# Reading an antibody interface on a bacterial pyrophosphatase

The target is phosphoribosyl-ATP pyrophosphatase from Bacteria.

Target sequence: MDENKISNKLNILNQIYSTIEKRKNNENDEDSYVSSLFNDGLEKIHSKIAEEAAESIEASSNGEREKIIYEYADLLFHMMVGLSFHNITLGDICNELDRRIGKKKKDYTLDE

Starting antibody, VH and VL, each chain numbered sequentially: VH: QVQLQQSGPELVRPGASVKMSCKASGYIFTLYNMHWVKQRPGQALEWIGMIFPLLDTITLNQKFRGKATLNVDKSSNTAYMQLSSLTSEDSAVYYCARLASKSGYWGQGTTLTVSS VL: DIQMTQSPASLSASVGETVTITCRASENINNELTWYQQKQGKSPQLLVYNANNLGEGVPSRFSGSGSGTQFSLKINSLQPEDFGGYFCQHSKGNRITFGGGTKLEVK

A model of the two together, with the target as the first chain:
């Protein structure tokens, strides 16, 4: 896959996050699943992240490629909802990951 | 092969307390809510509440505040419900259930009989 | 609380007939509706999740439809084993509500 196709695919994550932000702010005043998650609150969002994580692990253990892709996409989606709830952007996450590039775990682990 | 194995039937006197168990297997216990549901004979199902074992977060139906207490033991993958101040209105079958967006797994039920 | 109104409460039908059971939610629940079958003295068994997805191993004569506040369960060409109880459940928010149930009896 050439680099332009990979870059275009990664931009889909930004588009999804932007849509989540619009639904959080209730733009277009439409009832949606995402709007419902924000109305239900953080406990619901946390339980959905946990559920999709469990389904992703189960799918991985069973070796079904199409199911693995499906459940990991659902997990990533709900993680982005969680980030949006805290006003944390994908850029914020990428900045932290960039800080870790070229480092060993002991060198980037935060003190507790 | 999700399984929810509930404790056996209980016969108790009014005013007593009872504690039921629900042992889970075949899935990651801490990542799913565990629900409790009441069903009196010939009647509809009534939601009691849920516990999220990862965070120990409890949500109860207001009707059951002061009546039901929910707990988990993560080391044994077991959920518990205690019912207090029992009356004949508490006589029912009680289910534990893992109710998620794409699934619904139910225990076999625990029959509680409250009699004088 | 979101109220789930299920109808009919009782239904008589013959083997080979097609029946429809409905649930109405008191407010929008998106597609967050589940259908169960419950035989006398048994725990519920999942039929349909997210309004229109068949549970694993559920015969294709069962189908669910609807969104928002109006939902239906359809059973095509009834078989003898289909007689029993049916109910809906919503899962929107941090609460669960069940429909009042439908008893499907042989005519």
């Amino acid at each position: 896959m050439d680099e332009n196709k990979i870059s275009n695919k990664l931009n889909i994550l930004n588009q999804i996050y932007s849509t989540i932000e619009k639904r959080k702010n209730n733009e277009n005043d439409e009832d949606s699943y995402v709007s419902s998650l924000f109305n239900d609150g953080l406990e619901k969002i946390h339980s959905k992240i946990a559920e999709e994580a469990a389904e992703s692990i189960e799918a991985s253990s069973n070796g079904e490629r199409e199911k693995i892709i499906y459940e990991y996409a659902d997990l990533l989606f709900h993680m982005m909802v969680g980030l949006s709830f805290h006003n944390i952007t994908l850029g914020d996450i990428c900045n932290e990951l960039d800080r870790r590039i070229g480092k060993k775990k002991k060198d980037y682990t935060l003190d507790e | 092969q999700v399984q929810l194995q509930q404790s056996g039937p209980e016969l108790v006197r009014p005013g007593a307390s009872v504690k039921m168990s629900c042992k889970a297997s075949g899935y990651i216990f801490t990542l799913y809510n565990m629900h409790w549901v009441k069903q009196r004979p010939g009647q509809a199902l009534e939601w009691i509440g849920m516990i999220f074992p990862l965070l120990d977060t409890i949500t109860l139906n207001q009707k059951f505040r002061g009546k039901a207490t929910l707990n988990v033991d993560k080391s044994s993958n077991t959920a518990y419900m205690q019912l207090s101040s029992l009356t004949s209105e508490d006589s029912a079958v009680y289910y534990c259930a893992r109710l998620a967006s794409k699934s619904g797994y139910w225990g076999q039920g625990t029959t509680l009989t409250v009699s004088s | 609380d979101i109220q789930m109104t299920q109808s009919p409460a009782s239904l008589s039908a013959s083997v080979g007939e097609t029946v429809t059971i409905t649930c109405r939610a008191s407010e929008n629940i998106n597609n967050e509706l589940t259908w169960y079958q419950q035989k006398q003295g048994k725990s519920p068994q999942l039929l349909v999740y997210n309004a229109n997805n068949l549970g694993e191993g559920v015969p294709s004569r069962f189908s669910g439809s609807g969104s928002g506040t109006q939902f239906s369960l359809k059973i095509n060409s009834l078989q003898p084993e289909d007689f029993g109880g049916y109910f809906c459940q919503h899962s929107k928010g941090n609460r669960i509500t069940f429909g009042g149930g439908t008893k499907l009896e042989v005519k």

All structures and affinity changes described here come from a structure prediction model's view of each variant's interface; none is measured.

## The CDR-H3 tip and its neighboring loops

The first mutant carries F52W in CDR-H2 and S101G in CDR-H3 of VH, with N30Q in CDR-L1 and S91N in CDR-L3 of VL. Predicted affinity is much lower than for the current lead, which at this point is the starting design and remains so. In that lead, VH Phe52 rests against target Ser47 and Ala50, and VH Ser101 hydrogen-bonds to target Lys48 and Glu51. VL Asn30 bonds to target Ser36, while the backbone of VL Ser91 bonds to target Lys44. The mutant's placement is too uncertain to show what replaces these contacts. One likely factor is that glycine has no side chain with which to replace serine's hydrogen bonds.

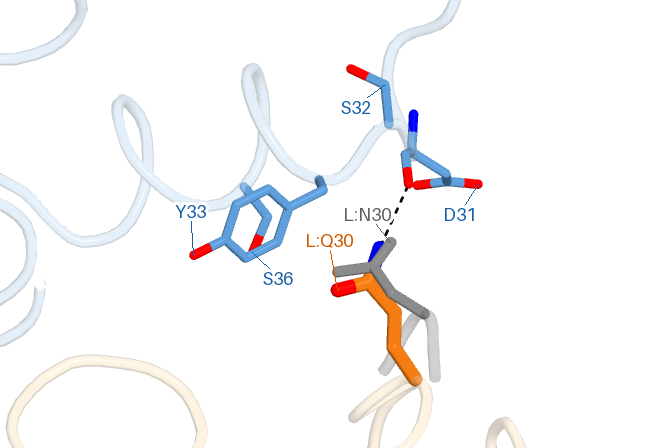
VL N30Q near target Asp31, Ser32, Tyr33 and Ser36, with the old side chain in gray, the new one in orange and the target's residues in blue. Dashes in these pictures mark polar contacts in a single prediction; the discussion ignores those that don't recur across predictions.

The next mutant changes only VH: I28V and L31I in CDR-H1, A100T and K102L in CDR-H3. Its predicted affinity is again much lower, and the current lead stands. There, Ile28 lies on target Ala54 and Ile57, Leu31 on Ala50 and Ala54, and Ala100 on Glu51. Lys102 forms salt bridges with four target acids: Glu52, Glu55, Glu71 and Asp74. No trustworthy arrangement emerges for the mutant, but leucine carries no charge, so the acids probably lose their partner.

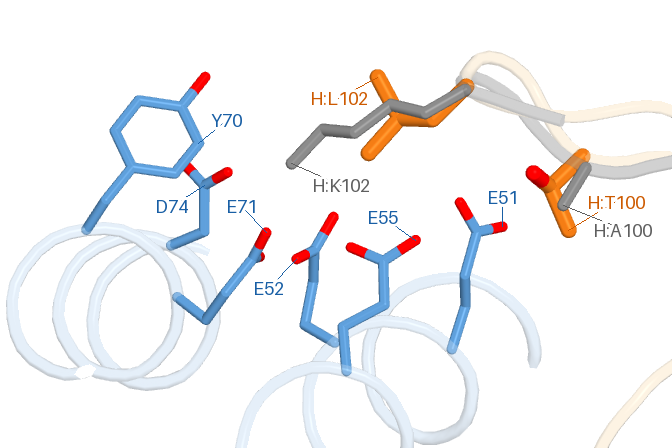
VH K102L and A100T, laid onto the earlier design's pose, near target Glu51, Glu52, Glu55, Tyr70, Glu71 and Asp74.

Next come L31I, F52Y and S101N in VH, together with N30H in VL. Predicted affinity is much lower, so none of the four is carried forward. The positions are familiar: Leu31 and Phe52 cover the target's Ala50 region, VH Ser101 bonds to target Lys48 and Glu51, and VL Asn30 bonds to target Ser36. The model does not settle on how this mutant sits. Asparagine is polar, as serine is, but larger, and that extra size may be poorly tolerated at VH 101.

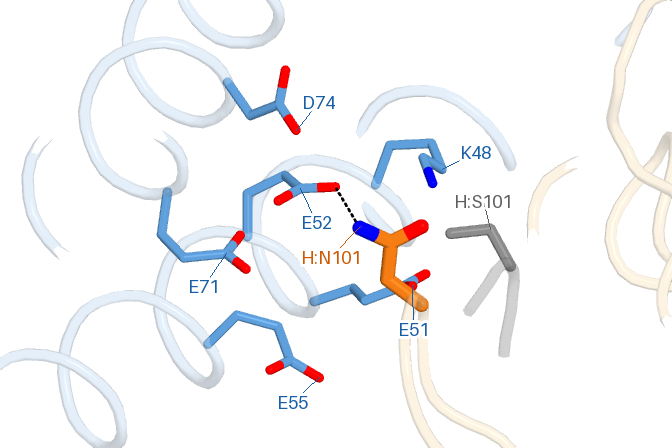
VH S101N near target Lys48, Glu51, Glu52, Glu55, Glu71 and Asp74.

Another mutant pairs F52Y and S101Q in VH with S91T and G93K in VL CDR-L3. Much lower predicted affinity follows, and the current lead is unchanged. In that lead, VL Gly93 uses its backbone to bond with target Asp40 and Lys44, beside the backbone bond from VL Ser91 to Lys44. The mutant's own contacts cannot be read with confidence. Lysine puts a long side chain where glycine has none, which may crowd this close approach.

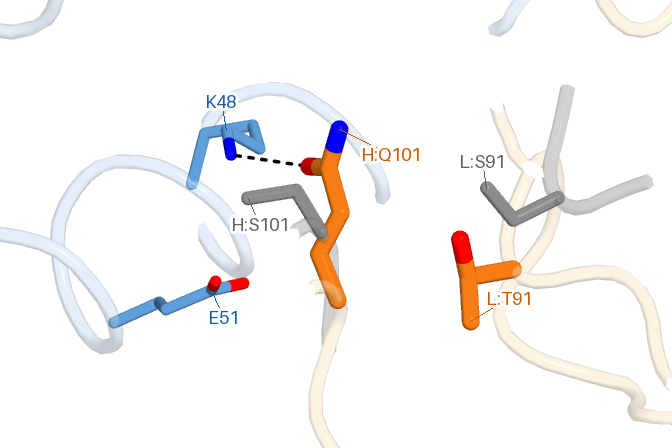
VH S101Q and VL S91T near target Lys48 and Glu51.

## CDR-L3 beside Asp40 and Lys44

This mutant combines VH L31F with three adjacent VL mutations, S91A, K92T and G93W. Predicted affinity is much lower, and the current lead keeps its original residues. VL Lys92 only grazes target Ser36 and Asp40, whereas its neighbors Ser91 and Gly93 both make backbone hydrogen bonds. The predicted arrangement of the mutant is unreliable. Tryptophan is the bulkiest natural side chain, so a clash at VL 93 is a reasonable suspicion, though four mutations came together.

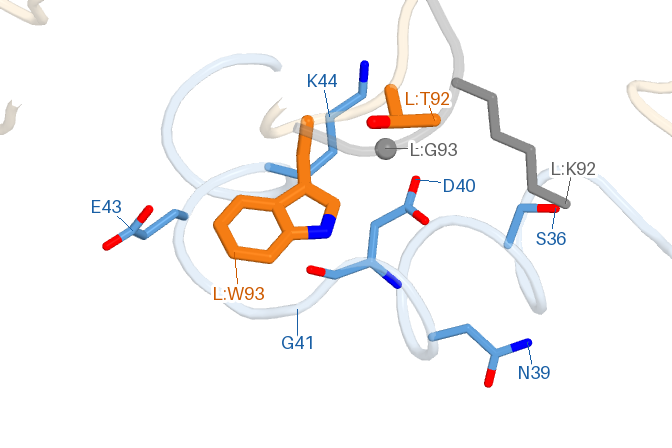
VL G93W and K92T, laid onto the earlier design's pose, near target Ser36, Asn39, Asp40, Gly41, Glu43 and Lys44.

The following mutant has L31Y, F52E and K102F in VH and N94G in VL. Its predicted affinity is much lower than the current lead's, which stays in place. VL Asn94 normally uses its side chain to bond with the backbone of target Asp40, and VH Lys102 reaches its cluster of four acids. What the mutant does instead is unclear from the model. Phenylalanine cannot supply lysine's positive charge, a probable contributor to the loss.

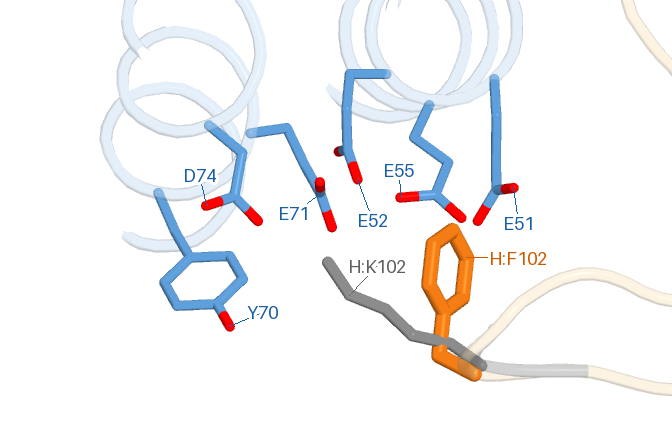
VH K102F, laid onto the earlier design's pose, near target Glu51, Glu52, Glu55, Tyr70, Glu71 and Asp74.

Now L31F and F52V in VH are joined by N30S and K92Y in VL. Much lower predicted affinity results, leaving the current lead untouched. VH Phe52 covers target Ser47 and Ala50 in the lead; VL Asn30 bonds to Ser36, and VL Lys92 makes only marginal contact. The mutant cannot be placed dependably. Valine is smaller than phenylalanine and lacks its ring, so it probably covers less of the target at VH 52.

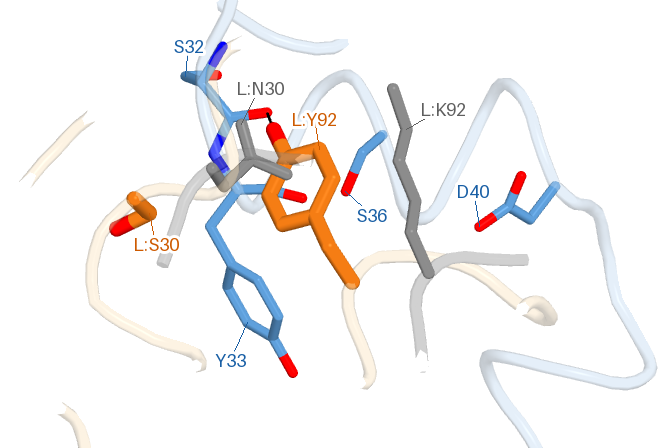
VL K92Y and N30S near target Ser32, Tyr33, Ser36 and Asp40.

A single mutation comes next: G93L in CDR-L3 of VL. Predicted affinity is much lower, and glycine stays in the current lead. Because nothing else changes, this loss belongs to the leucine. Gly93 makes its hydrogen bonds to target Asp40 and Lys44 through its backbone, which a leucine also has. The likely problem is therefore the added side chain, which may keep the loop from coming close, although the mutant's uncertain placement prevents a direct check.

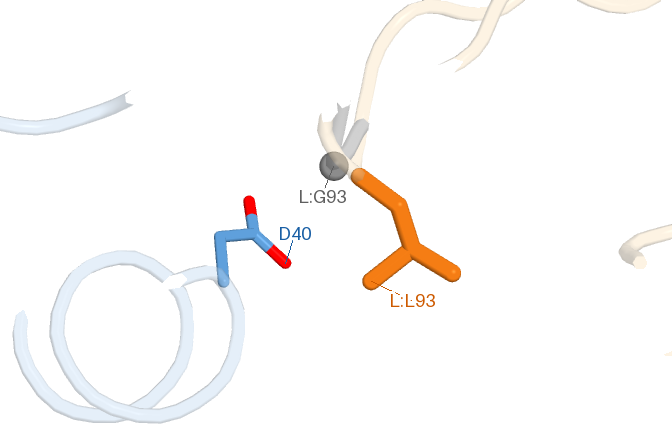
VL G93L near target Asp40.

## CDR-H2 and CDR-H3 over His46 and Glu51

The next mutant has L31D and L55Y in VH, with N30K and E32R in CDR-L1 of VL. Predicted affinity is much lower, so the current lead goes on as before. VH Leu55, in CDR-H2, lightly touches target His46, and VL Glu32 has a similarly slight contact with target Tyr33. VH Leu31, by contrast, lies on Ala50 and Ala54. No dependable contacts can be listed for the mutant, but a charged aspartate is probably a poor match for those two nonpolar alanines.

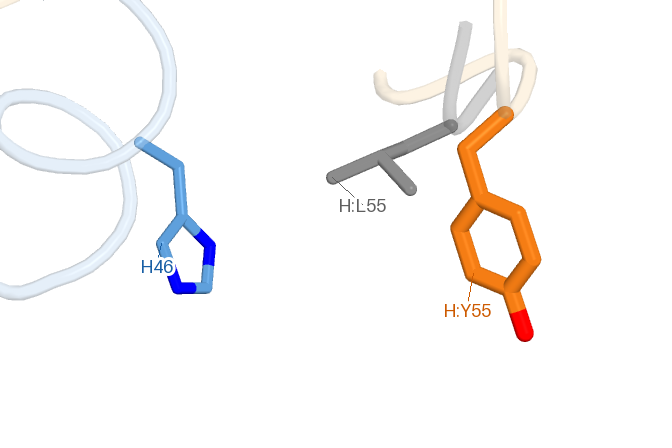
VH L55Y, laid onto the earlier design's pose, near target His46.

L31V, L55M and A100Y in VH are then combined with S91E in VL. This mutant's predicted affinity is much lower, and the current lead is retained. VH Ala100 is a small residue lying against target Glu51, next to the hydrogen-bonding Ser101. The model gives no firm picture of the new interface. Tyrosine is far larger than alanine and may force CDR-H3 away from the target, but the other three mutations could contribute too.

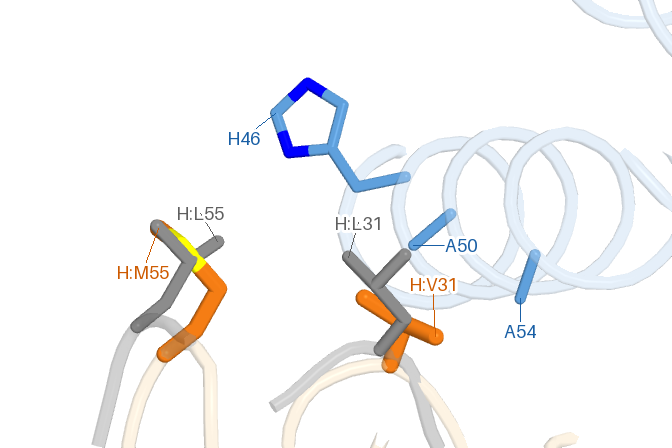
VH L31V and L55M near target His46, Ala50 and Ala54.

A further mutant places A100R in VH alongside N30F, S91A and N94T in VL. Predicted affinity is much lower, and again nothing is carried forward. Arginine's positive charge ought to suit target Glu51, which VH Ala100 touches, so charge offers no simple explanation. Its bulk at a tight position is a more plausible one. With the mutant's placement in doubt, the separate effects of the VL mutations stay hidden.

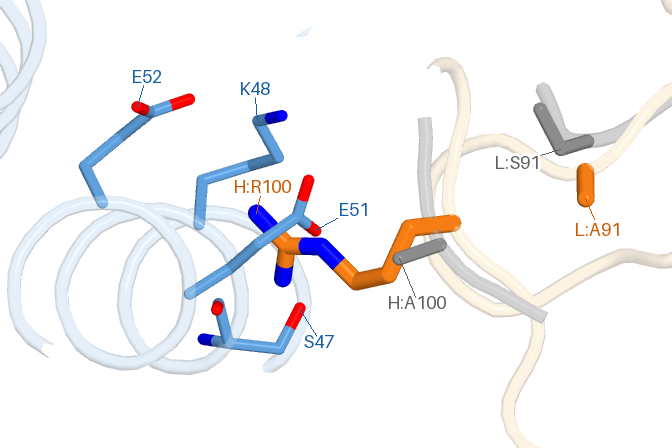
VH A100R and VL S91A, laid onto the earlier design's pose, near target Ser47, Lys48, Glu51 and Glu52.

## CDR-H1, CDR-H2 and CDR-L1 along the helices

This mutant carries I28L and L31Y in CDR-H1 of VH, with N30F and E32L in CDR-L1 of VL. Predicted affinity is higher, and all four mutations enter the current lead. VH Tyr31 still covers target Ala50 and Ala54, while Leu28 keeps Ala54 but loses Ile57. VL Phe30 gives up the hydrogen bond to Ser36 and instead spreads over target Asp31, Ser32, Tyr33 and Ser36. VL Leu32 now rests firmly on Tyr33, and VH Lys102 gains contact with Glu71. Two backbone hydrogen bonds disappear, from VL Ser91 to Lys44 and from VL Gly93 to Asp40. The larger nonpolar surface around Tyr33 may outweigh them, but the four mutations are not separated.

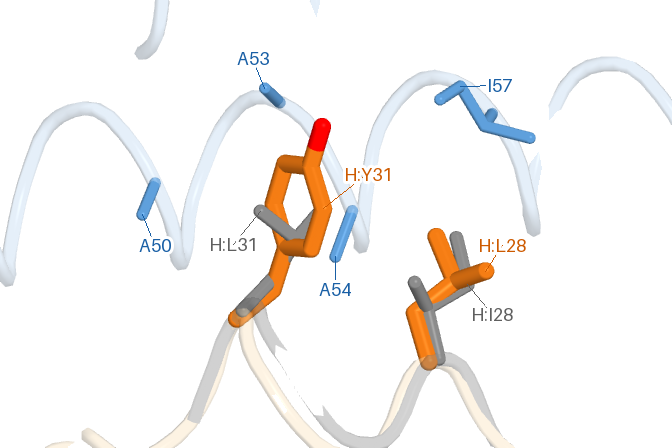
VH L31Y and I28L near target Ala50, Ala53, Ala54 and Ile57.

Against this new lead, A100S in CDR-H3 of VH is tested alone. Predicted affinity is essentially unchanged, and the current lead keeps Ala100. Serine still touches target Glu51. Nearby, the backbone hydrogen bond from VH Ser101 to Glu51 and the contact between VH Lys102 and Glu71 are lost, yet the prediction hardly responds. Serine is only slightly larger than alanine, which may be why the position accepts it.

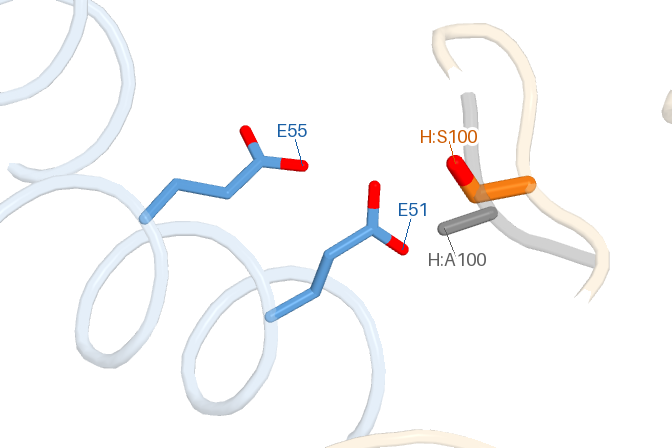
VH A100S near target Glu51 and Glu55.

The next single mutation is Y31V, in CDR-H1 of VH. Predicted affinity is much lower, so Tyr31 stays. Here the effect is isolated and the contacts are readable: Val31 still meets target Ala50 but no longer Ala54, and neighboring Leu28 also loses Ala54. Valine is smaller than tyrosine and has no aromatic ring, so it probably covers too little of the alanine-rich helix.

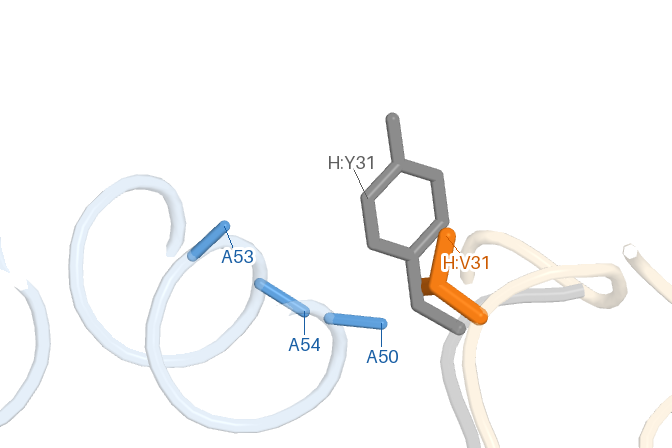
VH Y31V near target Ala50, Ala53 and Ala54.

L55K, in CDR-H2 of VH, is also made alone. Predicted affinity is higher, and Lys55 joins the current lead. Leu55 had merely rested on target His46; Lys55 hydrogen-bonds to His46 and forms a salt bridge with Glu43. Around it, VH Thr57 gains a hydrogen bond to Glu43, Phe52 reaches His46, and Leu28 recovers Ile57. The pairing of a positive lysine with a negative glutamate is the likeliest source of the gain.

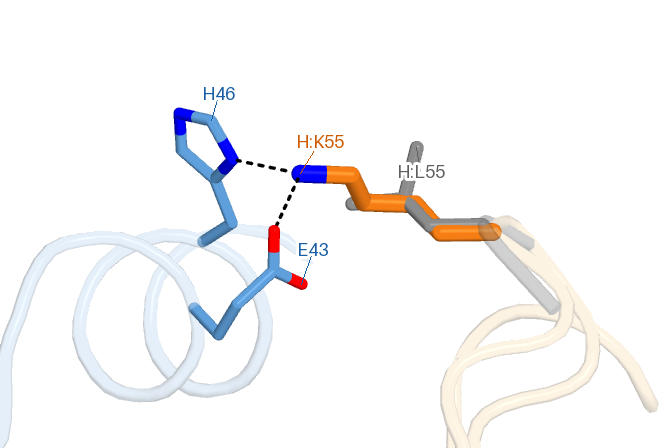
VH L55K near target Glu43 and His46.

## The VH and VL loops together

A broader mutant joins F52M in VH to K92N, G93S and N94D in VL. Predicted affinity is much lower, and the current lead is kept. Met52 holds on to target His46 and Ser47 but loses Ala50. In VL, Ser93 lacks glycine's backbone hydrogen bond to Lys44, and Asn92 makes only marginal contacts, as Lys92 did. Asp94 no longer bonds to the backbone of Asp40 and sits near that residue's like charge, so repulsion may contribute. A new hydrogen bond from VH Asn33 to target Ser47 does not rescue the prediction.

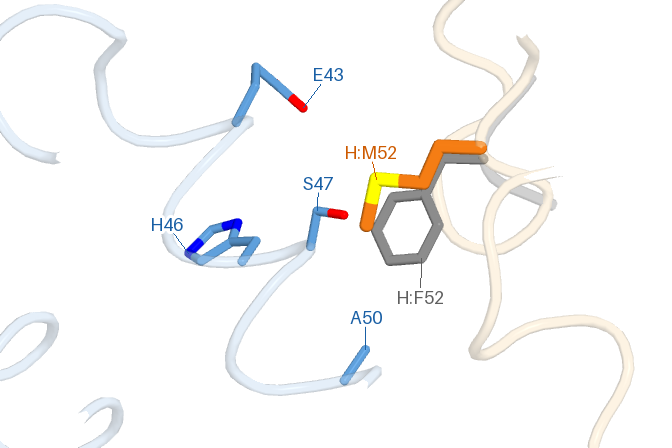
VH F52M near target Glu43, His46, Ser47 and Ala50.

Y31F and K102M in VH are next combined with N28Y and F30Y in VL CDR-L1. Predicted affinity is much lower, and all four current residues remain. In the lead, VH Tyr31 covers target Ala50, Ala53 and Ala54, and VL Asn28 hydrogen-bonds to target Asp31. VH Lys102 keeps its four salt bridges and also lies along Tyr70 and Glu71. The mutant's interface is not reliably defined. Methionine is long but uncharged, so the loss of those salt bridges is a likely factor.

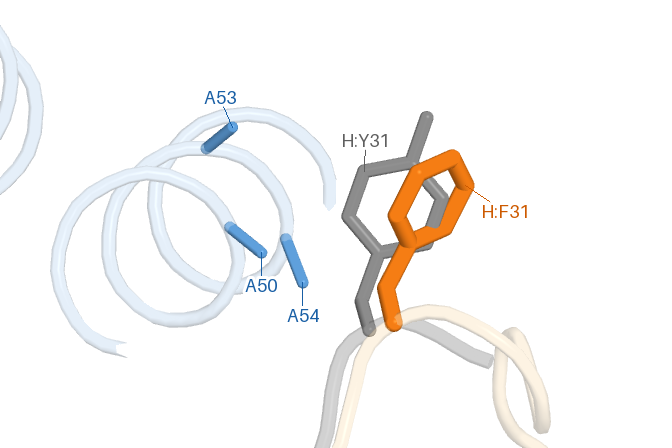
VH Y31F, laid onto the earlier design's pose, near target Ala50, Ala53 and Ala54.

The next mutant has L28I, A100G and S101T in VH and G93D in VL. Predicted affinity is much lower, and the current lead holds. Several of these mutations look mild: isoleucine occupied VH 28 in the starting design, and threonine keeps serine's hydroxyl group. Aspartate at VL 93 could attract target Lys44 but also repel nearby Asp40. Without a dependable placement for the mutant, the contacts do not explain which mutation matters.

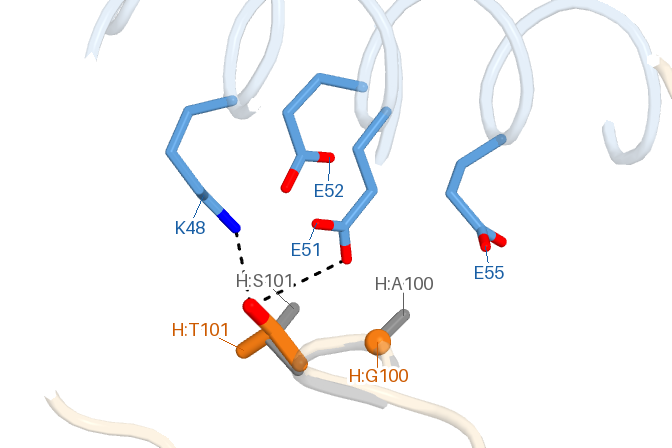
VH S101T and A100G near target Lys48, Glu51, Glu52 and Glu55.

## The assembled interface

The best design overall is the lead carrying I28L, L31Y and L55K in VH, with N30F and E32L in VL. Its predicted affinity is much higher than the starting design's, and its modelled interface is held with moderate confidence.

Final antibody, VH and VL: VH: QVQLQQSGPELVRPGASVKMSCKASGYLFTYYNMHWVKQRPGQALEWIGMIFPLKDTITLNQKFRGKATLNVDKSSNTAYMQLSSLTSEDSAVYYCARLASKSGYWGQGTTLTVSS VL: DIQMTQSPASLSASVGETVTITCRASENIFNLLTWYQQKQGKSPQLLVYNANNLGEGVPSRFSGSGSGTQFSLKINSLQPEDFGGYFCQHSKGNRITFGGGTKLEVK

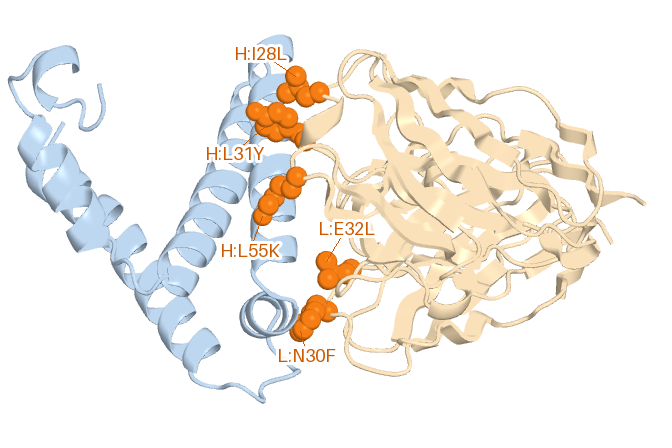
The whole final complex, with the target in pale blue, the antibody in pale orange and the side chains that differ from the start as orange spheres.

## What this target wants from a binder

The predictions favor a binder that combines nonpolar cover with well-placed positive charge. At VH 31, a tyrosine over Ala50, Ala53 and Ala54 is favored, and its replacement by valine alone is costly. Leucine at VH 28 extends that cover to Ile57. Phenylalanine suits VH 52, beside His46, Ser47 and Ala50; five replacements there fare badly, though always in company.

Positive charge belongs at two VH positions. Lysine at 55 meets Glu43 and His46, a gain seen in isolation. Lysine at 102 meets Glu52, Glu55, Glu71 and Asp74, and the uncharged replacements appear only in combinations that lose. Between these charged contacts, VH 100 is best kept small, with alanine and serine nearly equivalent, while serine at 101 is the safest choice for reaching Lys48 and Glu51.

On the VL side, phenylalanine at 30 and leucine at 32 cover the region around Tyr33, but their benefit is known only as part of a group. Glycine at 93 should stay: leucine alone is enough to spoil the prediction. Asparagine at 94, bonded to the backbone of Asp40, is also best kept, although its replacements were never tested singly. The backbone hydrogen bond from VL 91 seems dispensable, since the improved designs lack it.

The predictions therefore advise against bulk at VL 93 or VH 100, against losing the charge at VH 102, and against shrinking the side chain at VH 31.